# Mutating an antibody against a PepSY domain-containing protein

The target is a PepSY domain-containing protein from Gammaproteobacteria, or possibly one domain of it. Its binding site is mostly helical, with strand and loop residues alongside.

Target sequence: MPIERRQVQEKVTKLLKELSVAQQCSLSEVNRYGYTLAFVRQNENGKLAVVQLNEGILTIDDDGEIDHQPDITLRH

Starting antibody Fv: VH: EVQLVQSGAEVKKPGSSVKVSCKASGYTSNRLIINWVRQAPGQGLEWMGEILPSLNTTFYAQKFQGRVTITADKSTSTAYMELSSLRSEDTAVYYCARLQSLPFFEFREDYWGQGTTVTVSS VL: DIQMTQSPSSLSASVGDRVTITCRISENSGKYLAWYQQKPGKAPKLLIYAADKLADGVPSRFSGSGSGTDFTLTISSLQPEDFATYYCQHFSITLYTFGQGTKLEIK

This is the structural model for those sequences.
């Protein structure tokens, strides 16, 4: 799969701009391993970026902290 | 300001191992991404591997797979590169460099250690 | 394996000249391309990242361009301190690769 076909900015540029700088840096970091932004969840503590690679799910909180075992279920 | 300070020069015999340290000062993030790059005399830059603490993952260039081990100690902000089964062609200057992840899938490698000379001779 | 080829491998130029160095990559790099300057006995110094962005403290006579597989470093008016070896660097998702270098010498 060509790298440019996995570029997040083709799909979710608006959502990326709504993330904190810390979240954007962490997203860039994990994107190098193939994780892509699946969606953003709003909660009482801010925005939670949900990233996916195959069946793997990580989340990135407002401080850029990565949760490797989030309590999130994707429909499939 | 970030500074990367490497351990001193080493003279080694063929078949032995070397472990080079790279300490980040003025920077305490546990997200320190360190790349290791070497340069043989009169030659170009050659990437060896990268440690990415946030995902507890290390990548190695195929050429060095099986001989190189890259680790980090978060409590001392120090990364290590160990190269085993040394040969004369491993004589080189070994650098560490910090990779900074930026917003919007951009990166820069803006801080480099001073280099560690490793000489392998019989 | 990613193959990277810099052209020329060496170059003689005079102060005030406009210098262009190219880097061709066997795979599409997007904008994941950096340029470094290295003087003898020193660590590499970052000049350009993300193909065309100037690193902090780098003079504006340096510029980068390109995307995909073909990238260019330009020095608009060569200064005495610019005589050095220049490297391009690519990162893919999992791998880093350097070009073989371009030595820029005094004519």
């Amino acid at each position: 799969m060509p790298i440019e076909r996995r570029q997040v900015q083709e799909k979710v540029t608006k959502l990326l701009k709504e993330l904190s700088v810390a979240q954007q840096c962490s997203l860039s970091e994990v994107n190098r391993y193939g994780y892509t932004l699946a969606f953003v969840r709003q909660n009482e503590n801010g925005k939670l970026a949900v990233v996916q690679l195959n069946e793997g799910i990580l989340t990135i909180d407002d401080d850029g902290e990565i949760d490797h075992q989030p309590d999130i279920t994707l429909r499939h | 300001e970030v500074q990367l300070v490497q351990s001193g020069a080493e003279v080694k015999k063929p078949g032995s191992s070397v472990k080079v340290s790279c300490k980040a000062s003025g920077y305490t993030s546990n997200r320190l991404i360190i790349n290791w790059v070497r340069q043989a005399p009169g030659q170009g830059l050659e990437w060896m591997g990268e440690i990415l603490p946030s995902l507890n993952t290390t990548f190695y260039a195929q050429k060095f797979q099986g001989r190189v081990t890259i680790t980090a100690d978060k409590s001392t902000s120090t990364a290590y590169m160990e190269l085993s089964s040394l040969r004369s062609e491993d004589t080189a200057v070994y650098y560490c460099a910090r990779l900074q992840s930026l917003p919007f899938f951009e990166f820069r490698e803006d801080y480099w250690g001073q280099g560690t000379t490793v000489t392998v001779s019989s | 394996d990613i193959q990277m080829t810099q052209s020329p491998s060496s170059l003689s130029a005079s102060v005030g000249d406009r210098v262009t160095i190219t880097c061709r990559i066997s795979e599409n790099s997007g904008k994941y391309l950096a340029w470094y300057q290295q003087k003898p006995g020193k660590a590499p110094k970052l000049l350009i990242y993300a193909a065309d962005k100037l690193a902090d403290g780098v003079p504006s006579r340096f510029s980068g361009s390109g995307s995909g597989t073909d990238f260019t470093l330009t020095i608009s008016s060569l200064q005495p301190e610019d005589f050095a070896t220049y490297y391009c660097q690519h990162f893919s998702i999992t791998l880093y690769t350097f070009g073989q270098g371009t030595k820029l010498e005094i004519k």

Binder positions carry H: for the heavy chain or L: for the light, and target residues have no prefix. Numbering is sequential along each chain. All structures and effects on binding are computational predictions, not measurements.

Initially, CDR-H3 lies against L16, Q24, S28 and their neighbors, while CDR-H1 and CDR-H2 surround E29. H:E50 forms a salt bridge with R32, and CDR-H2 and CDR-L3 touch Y33. Each mutant is compared with its parent, the best design so far.

## L to S at position H:52

The takeaway for L to S at position H:52 is that predicted binding improves. Leucine rests against E29 and Y33. Serine keeps the Y33 contact and hydrogen bonds to E29, although L:Y96 loses its hold on R32. A small hydroxyl group probably suits the carboxylate better than a hydrocarbon does. This mutant becomes the parent.

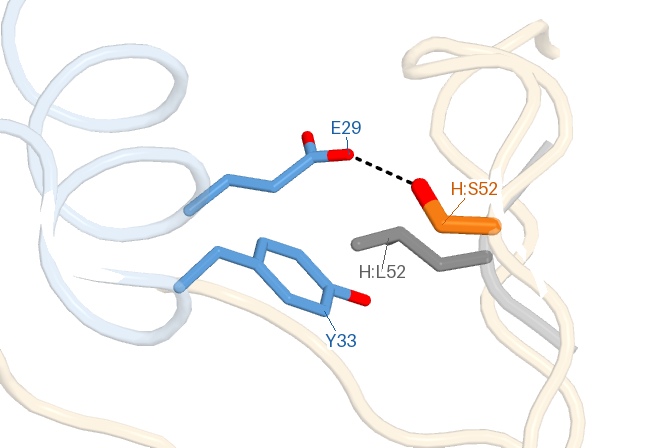
L to S at H:52 beside E29 and Y33, with the old side chain gray, the new orange and target residues blue. Throughout, dashed lines are the polar contacts of just the one model drawn; a bond that most other predictions lack is treated as absent in the text.

## N to T at position H:30 and S to Y at position H:52

Applied to this binder, these mutations are predicted to be highly detrimental. In the parent, H:N30 grazes E65 and H:S52 bonds to E29. The mutant cannot be placed reliably. Tyrosine may be too long to position its hydroxyl as serine does, though neither change is tested alone. Both are dropped.

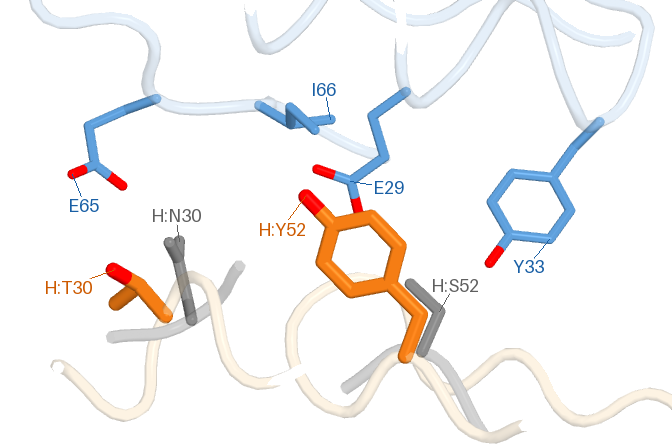
N to T at H:30 and S to Y at H:52, overlaid on the parent's pose near E29, Y33, E65 and I66.

## L to F at position H:99

Computationally, the binder carrying L to F at position H:99 binds far less favorably than the parent. Leucine lies against R32, while the mutant has no dependable binding geometry. Aromatic rings can stack on arginine, but this one may lack room. Leucine stays.

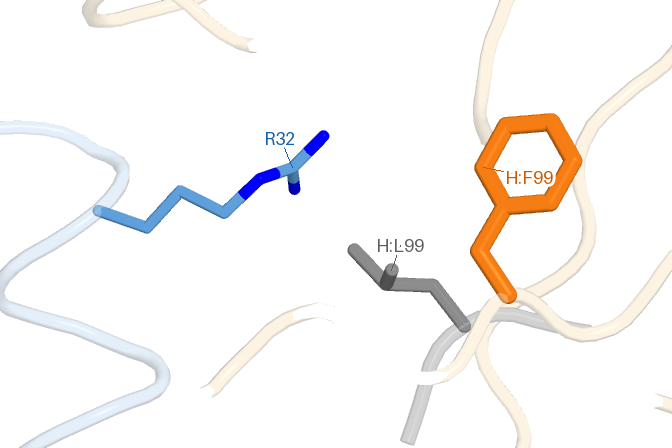
L to F at H:99, overlaid on the parent's pose near R32.

## F to Y at position H:107

With F to Y at position H:107, predicted binding holds steady. Both rings contact S28 and R32, and tyrosine adds a hydrogen bond to the S28 backbone. Elsewhere, H:S101 gains contact with S28 and H:F104 loses K17. The new bond may only repay the cost of stripping water from the hydroxyl. The parent is kept.

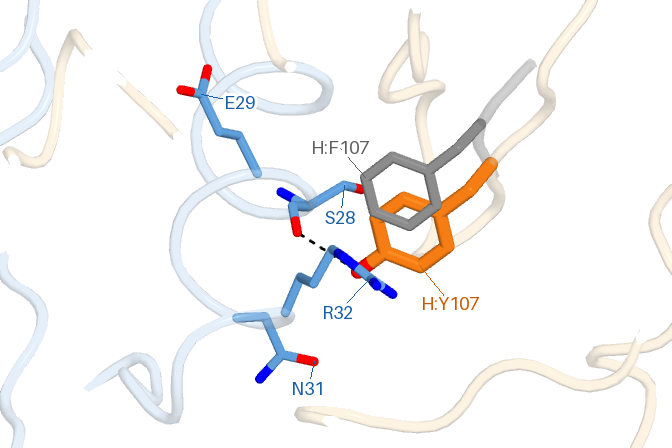
F to Y at H:107 beside S28, E29, N31 and R32.

## R to H at position H:31 and L to V at position H:55

Together, these mutations are predicted to benefit binding. In the parent, arginine hydrogen bonds to S26 and the backbones of A22 and G64. Histidine gives up A22, keeps the others and bonds to E29. Valine retains leucine's contacts with V30 and Y33 and adds E29 and Y35, while H:T57 now meets Y33.

Shorter side chains may let these loops settle closer, although the credit cannot be divided. Both mutations join H:S52 in the new parent.

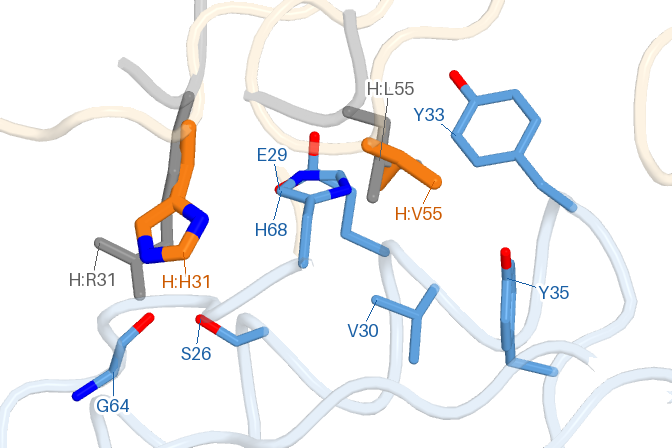
R to H at H:31 and L to V at H:55 among S26, E29, V30, Y33, Y35 and G64.

## N to G at position H:56 and F to K at position H:105

In the computation, this mutant compares very unfavorably with the parent and finds no reliable placement. H:N56 only brushes H68, whereas H:F105 nestles among L16, L27, S28 and N31. Putting a charge into that partly hydrophobic patch is the likelier cause, though glycine could also loosen CDR-H2. Neither is kept.

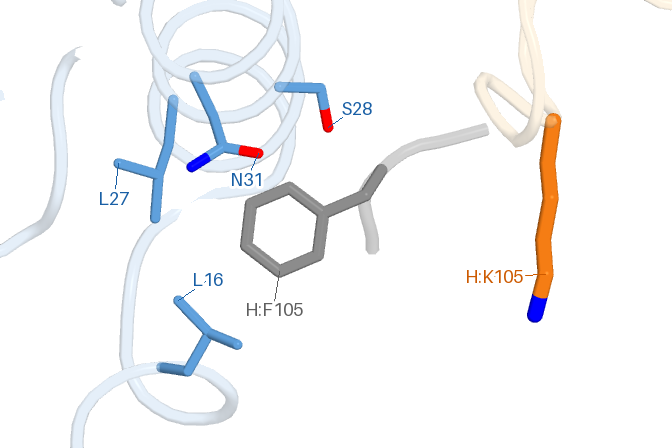
F to K at H:105, overlaid on the parent's pose near L16, L27, S28 and N31.

## P to G at position H:103 and T to L at position L:94

The takeaway for this pair is that predicted binding deteriorates sharply. Proline sits against Q24 and C25, while L:T94 has no consistent target contact. The mutant's placement is uncertain, but glycine plausibly removes both a contact surface and a restraint on CDR-H3. The light-chain contribution is unresolved, and the parent stands.

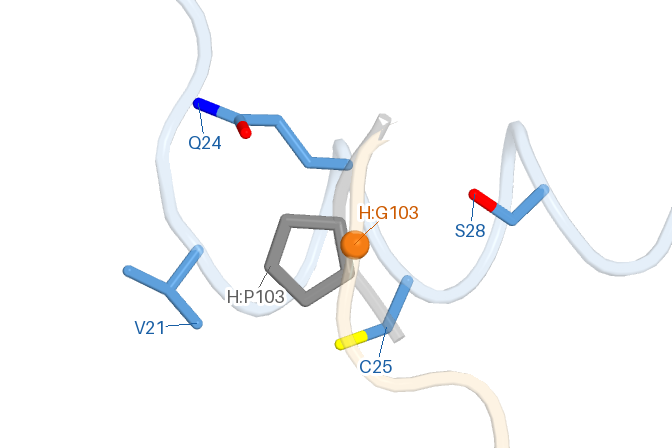
P to G at H:103 beside V21, Q24, C25 and S28.

## I to S at position H:33 and S to Y at position H:101

Applied together, these mutations are predicted to be strongly detrimental. Both original residues touch E29, and neither replacement keeps a stable target contact. The binder shifts, separating H:V55 from E29, H:L99 from R32 and H:F104 from K17. Lost isoleucine packing, added tyrosine bulk or both could be responsible. The pair is discarded.

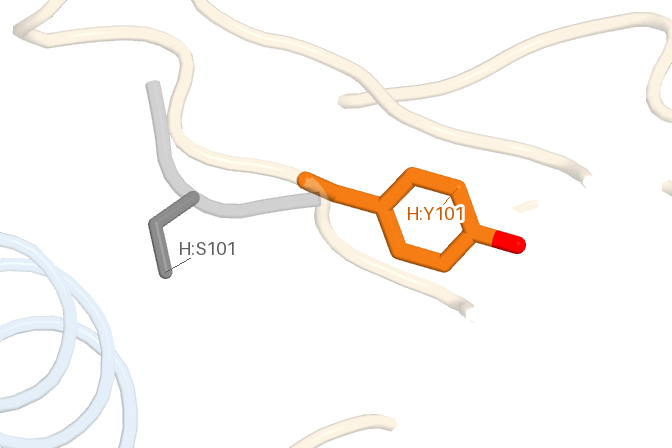
S to Y at H:101, with the parent overlaid on the mutant's pose.

## L to I at position H:102 and T to M at position L:94

Computationally, this mutant binds much less favorably than the parent. H:L102 hydrogen bonds to S28 through its backbone, while L:T94 lacks a steady partner. No trustworthy complex emerges to explain the loss. Isoleucine branches nearer the backbone and might distort the loop, but methionine's role is unknown. Neither carries forward.

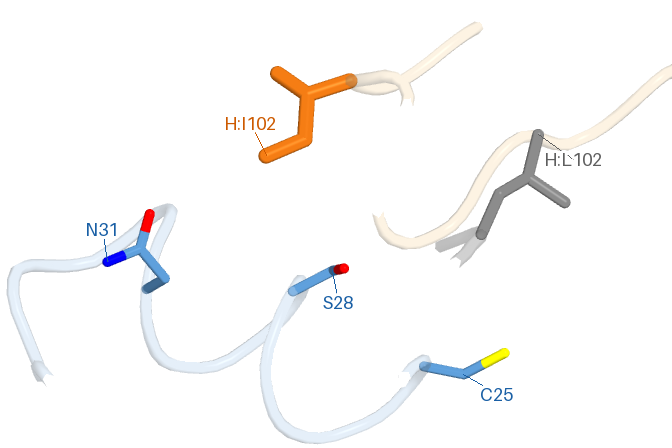
L to I at H:102, overlaid on the parent's pose near C25, S28 and N31.

## F to N at position H:104 and E to S at position H:106

With these mutations, predicted binding falls steeply. H:F104 covers L16, K17 and Q24, whereas H:E106 merely skims S28. The mutant has no well-defined placement. Small, polar asparagine probably cannot replace the ring's broad nonpolar surface, although losing the glutamate may also matter. The parent remains.

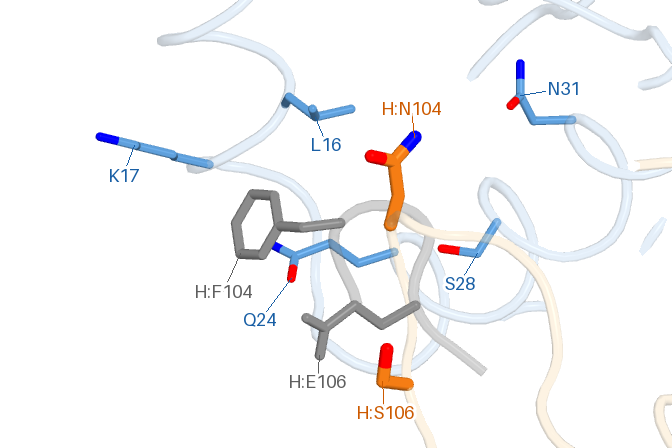
F to N at H:104 and E to S at H:106, overlaid on the parent's pose near L16, K17, Q24 and S28.

## F to H at position H:104 and F to Q at position H:105

In this binder, the pair is expected to be severely detrimental. The adjacent phenylalanines share L16 and together reach K17, Q24, L27, S28 and N31. Their replacements yield no convincing complex, suggesting that the target's leucines need hydrophobic partners. Both phenylalanines stay.

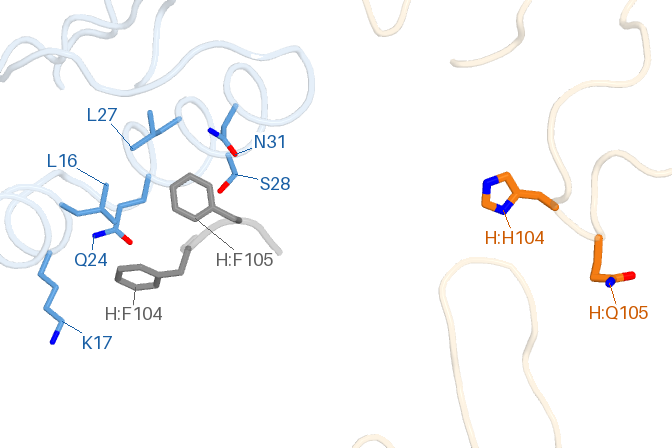
F to H at H:104 and F to Q at H:105, overlaid on the parent's pose near L16, K17, Q24 and L27.

## F to W at position H:105

The binder carrying F to W at position H:105 is computed to bind far less favorably than the parent. Phenylalanine contacts L16, L27, S28 and N31, and its backbone bonds to S28. Tryptophan manages only a glancing touch on S28 and is rejected. Alongside the lysine and glutamine mutants, this suggests that size and shape matter here as well as hydrophobicity.

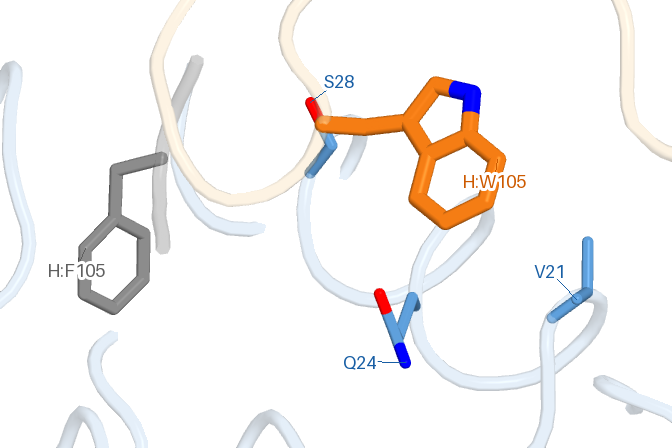
F to W at H:105 near V21, Q24 and S28, with the parent overlaid on the mutant's pose.

## L to Y at position H:102 and P to S at position H:103

The takeaway here is a large deterioration in predicted binding. In the parent, this segment supplies a backbone hydrogen bond to S28 and proline's contacts with Q24 and C25. The mutant cannot be positioned with confidence. Extra bulk or lost rigidity may disturb the loop, and both changes are dropped.

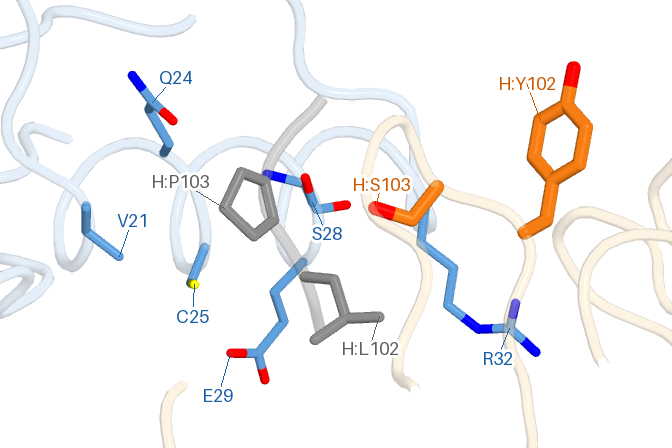
L to Y at H:102 and P to S at H:103, overlaid on the parent's pose near Q24, C25 and S28.

## F to Y at position H:59

Applied alone, F to Y at position H:59 is predicted to be highly detrimental. Phenylalanine leans on Y33, but tyrosine finds no lasting contact. The binder moves, so H:F104 loses K17 and Q24, and H:F105 loses L27. There may be no room for the hydroxyl in the original arrangement. Phenylalanine is retained.

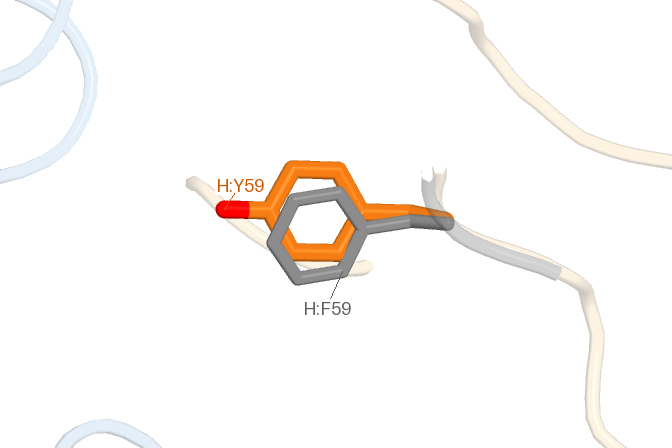
F to Y at H:59, with the parent overlaid on the mutant's pose.

## F to Y at position H:107 and T to F at position L:94

Computationally, this mutant binds comparably to the parent. Tyrosine again keeps the S28 and R32 contacts and adds a bond to the S28 backbone. Neither residue at L:94 steadily engages the target. That tolerance suggests the earlier losses involving L:94 stem mainly from the accompanying heavy-chain mutations. The parent is unchanged.

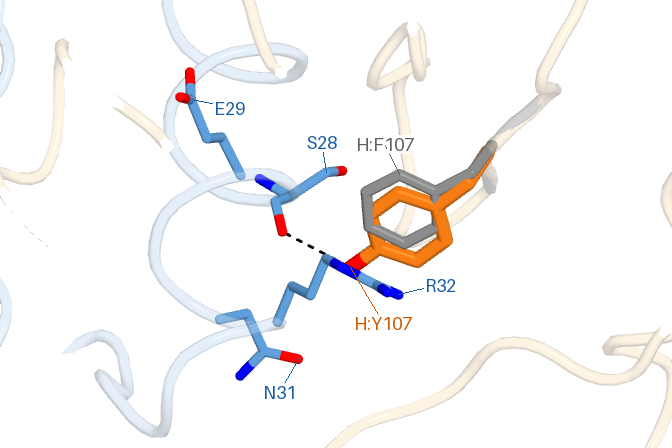
F to Y at H:107 with S28, E29, N31 and R32.

## S to T at position H:54 and E to Y at position H:106

With this pair, predicted binding deteriorates. Threonine preserves serine's hydrogen bond to E29 and its backbone bond to H68, and adds packing against E29 and I66. H:106 still only grazes S28, and L:Y96 regains R32. These contacts do not explain the decline, a reminder that a busier interface need not be better. Neither mutation is adopted.

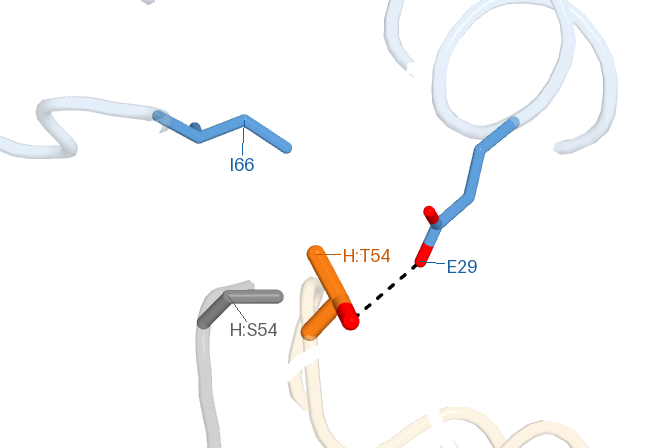
S to T at H:54 beside E29 and I66.

## S to L at position H:101

In this binder, S to L at position H:101 is predicted to be very harmful to binding. Serine fits against E29, while the leucine mutant has no credible placement. Together with the earlier tyrosine mutant, this suggests little room for bulk beside the carboxylate. Serine stays.

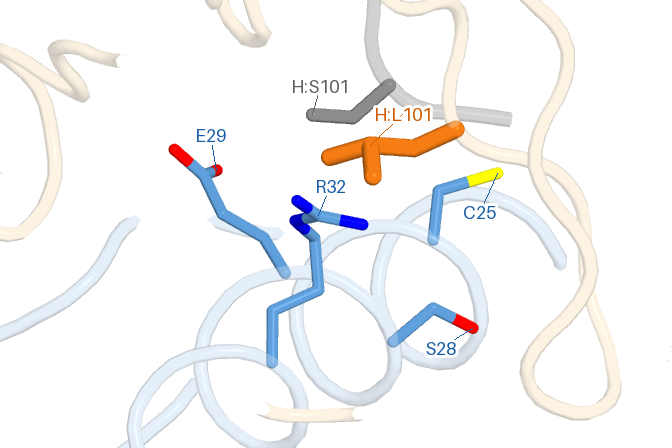
S to L at H:101, overlaid on the parent's pose near C25, S28, E29 and R32.

## The resulting design

The best design carries R to H at position H:31, L to S at position H:52 and L to V at position H:55. It is predicted to bind far better than the starting antibody, and its interface is modelled with confidence.

Final sequence: VH: EVQLVQSGAEVKKPGSSVKVSCKASGYTSNHLIINWVRQAPGQGLEWMGEISPSVNTTFYAQKFQGRVTITADKSTSTAYMELSSLRSEDTAVYYCARLQSLPFFEFREDYWGQGTTVTVSS VL: DIQMTQSPSSLSASVGDRVTITCRISENSGKYLAWYQQKPGKAPKLLIYAADKLADGVPSRFSGSGSGTDFTLTISSLQPEDFATYYCQHFSITLYTFGQGTKLEIK

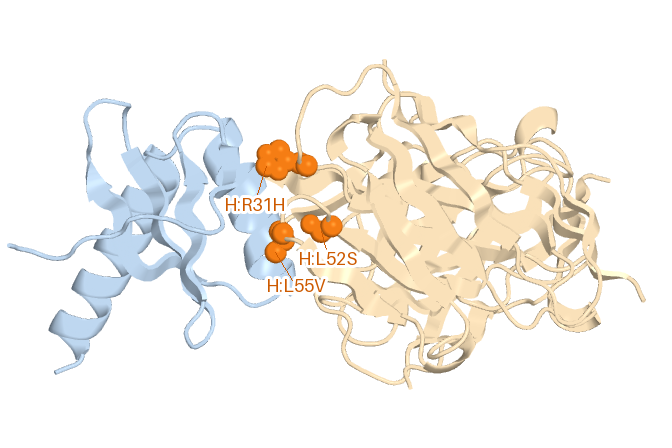
The whole complex, with the target pale blue, the binder pale orange and side chains changed from the start as orange spheres.

## What this target wants from a binder

Around E29, the predictions favor compact hydrogen-bonding side chains: histidine at H:31 and serines at H:52 and H:54, with another small residue at H:101. Beside Y33 they favor nonpolar valine at H:55 and phenylalanine at H:59. The support for histidine and valine comes only as a pair. R32 is met by the charge of H:E50 and the packing of H:L99, L:I93 and H:107, where phenylalanine and tyrosine serve about equally.

Across L16, Q24 and L27, the predictions favor an intact CDR-H3 tip. H:L102 and H:P103 probably set its shape, H:F104 and H:F105 supply hydrophobic rings, and backbone hydrogen bonds anchor it to S28.

The predictions argue against polar replacements for those rings, changes that loosen the tip, and larger side chains at H:52, H:59, H:99, H:101 or H:105. Overall, they favor smaller, chemically matched residues in CDR-H1 and CDR-H2 while CDR-H3 keeps its existing fit.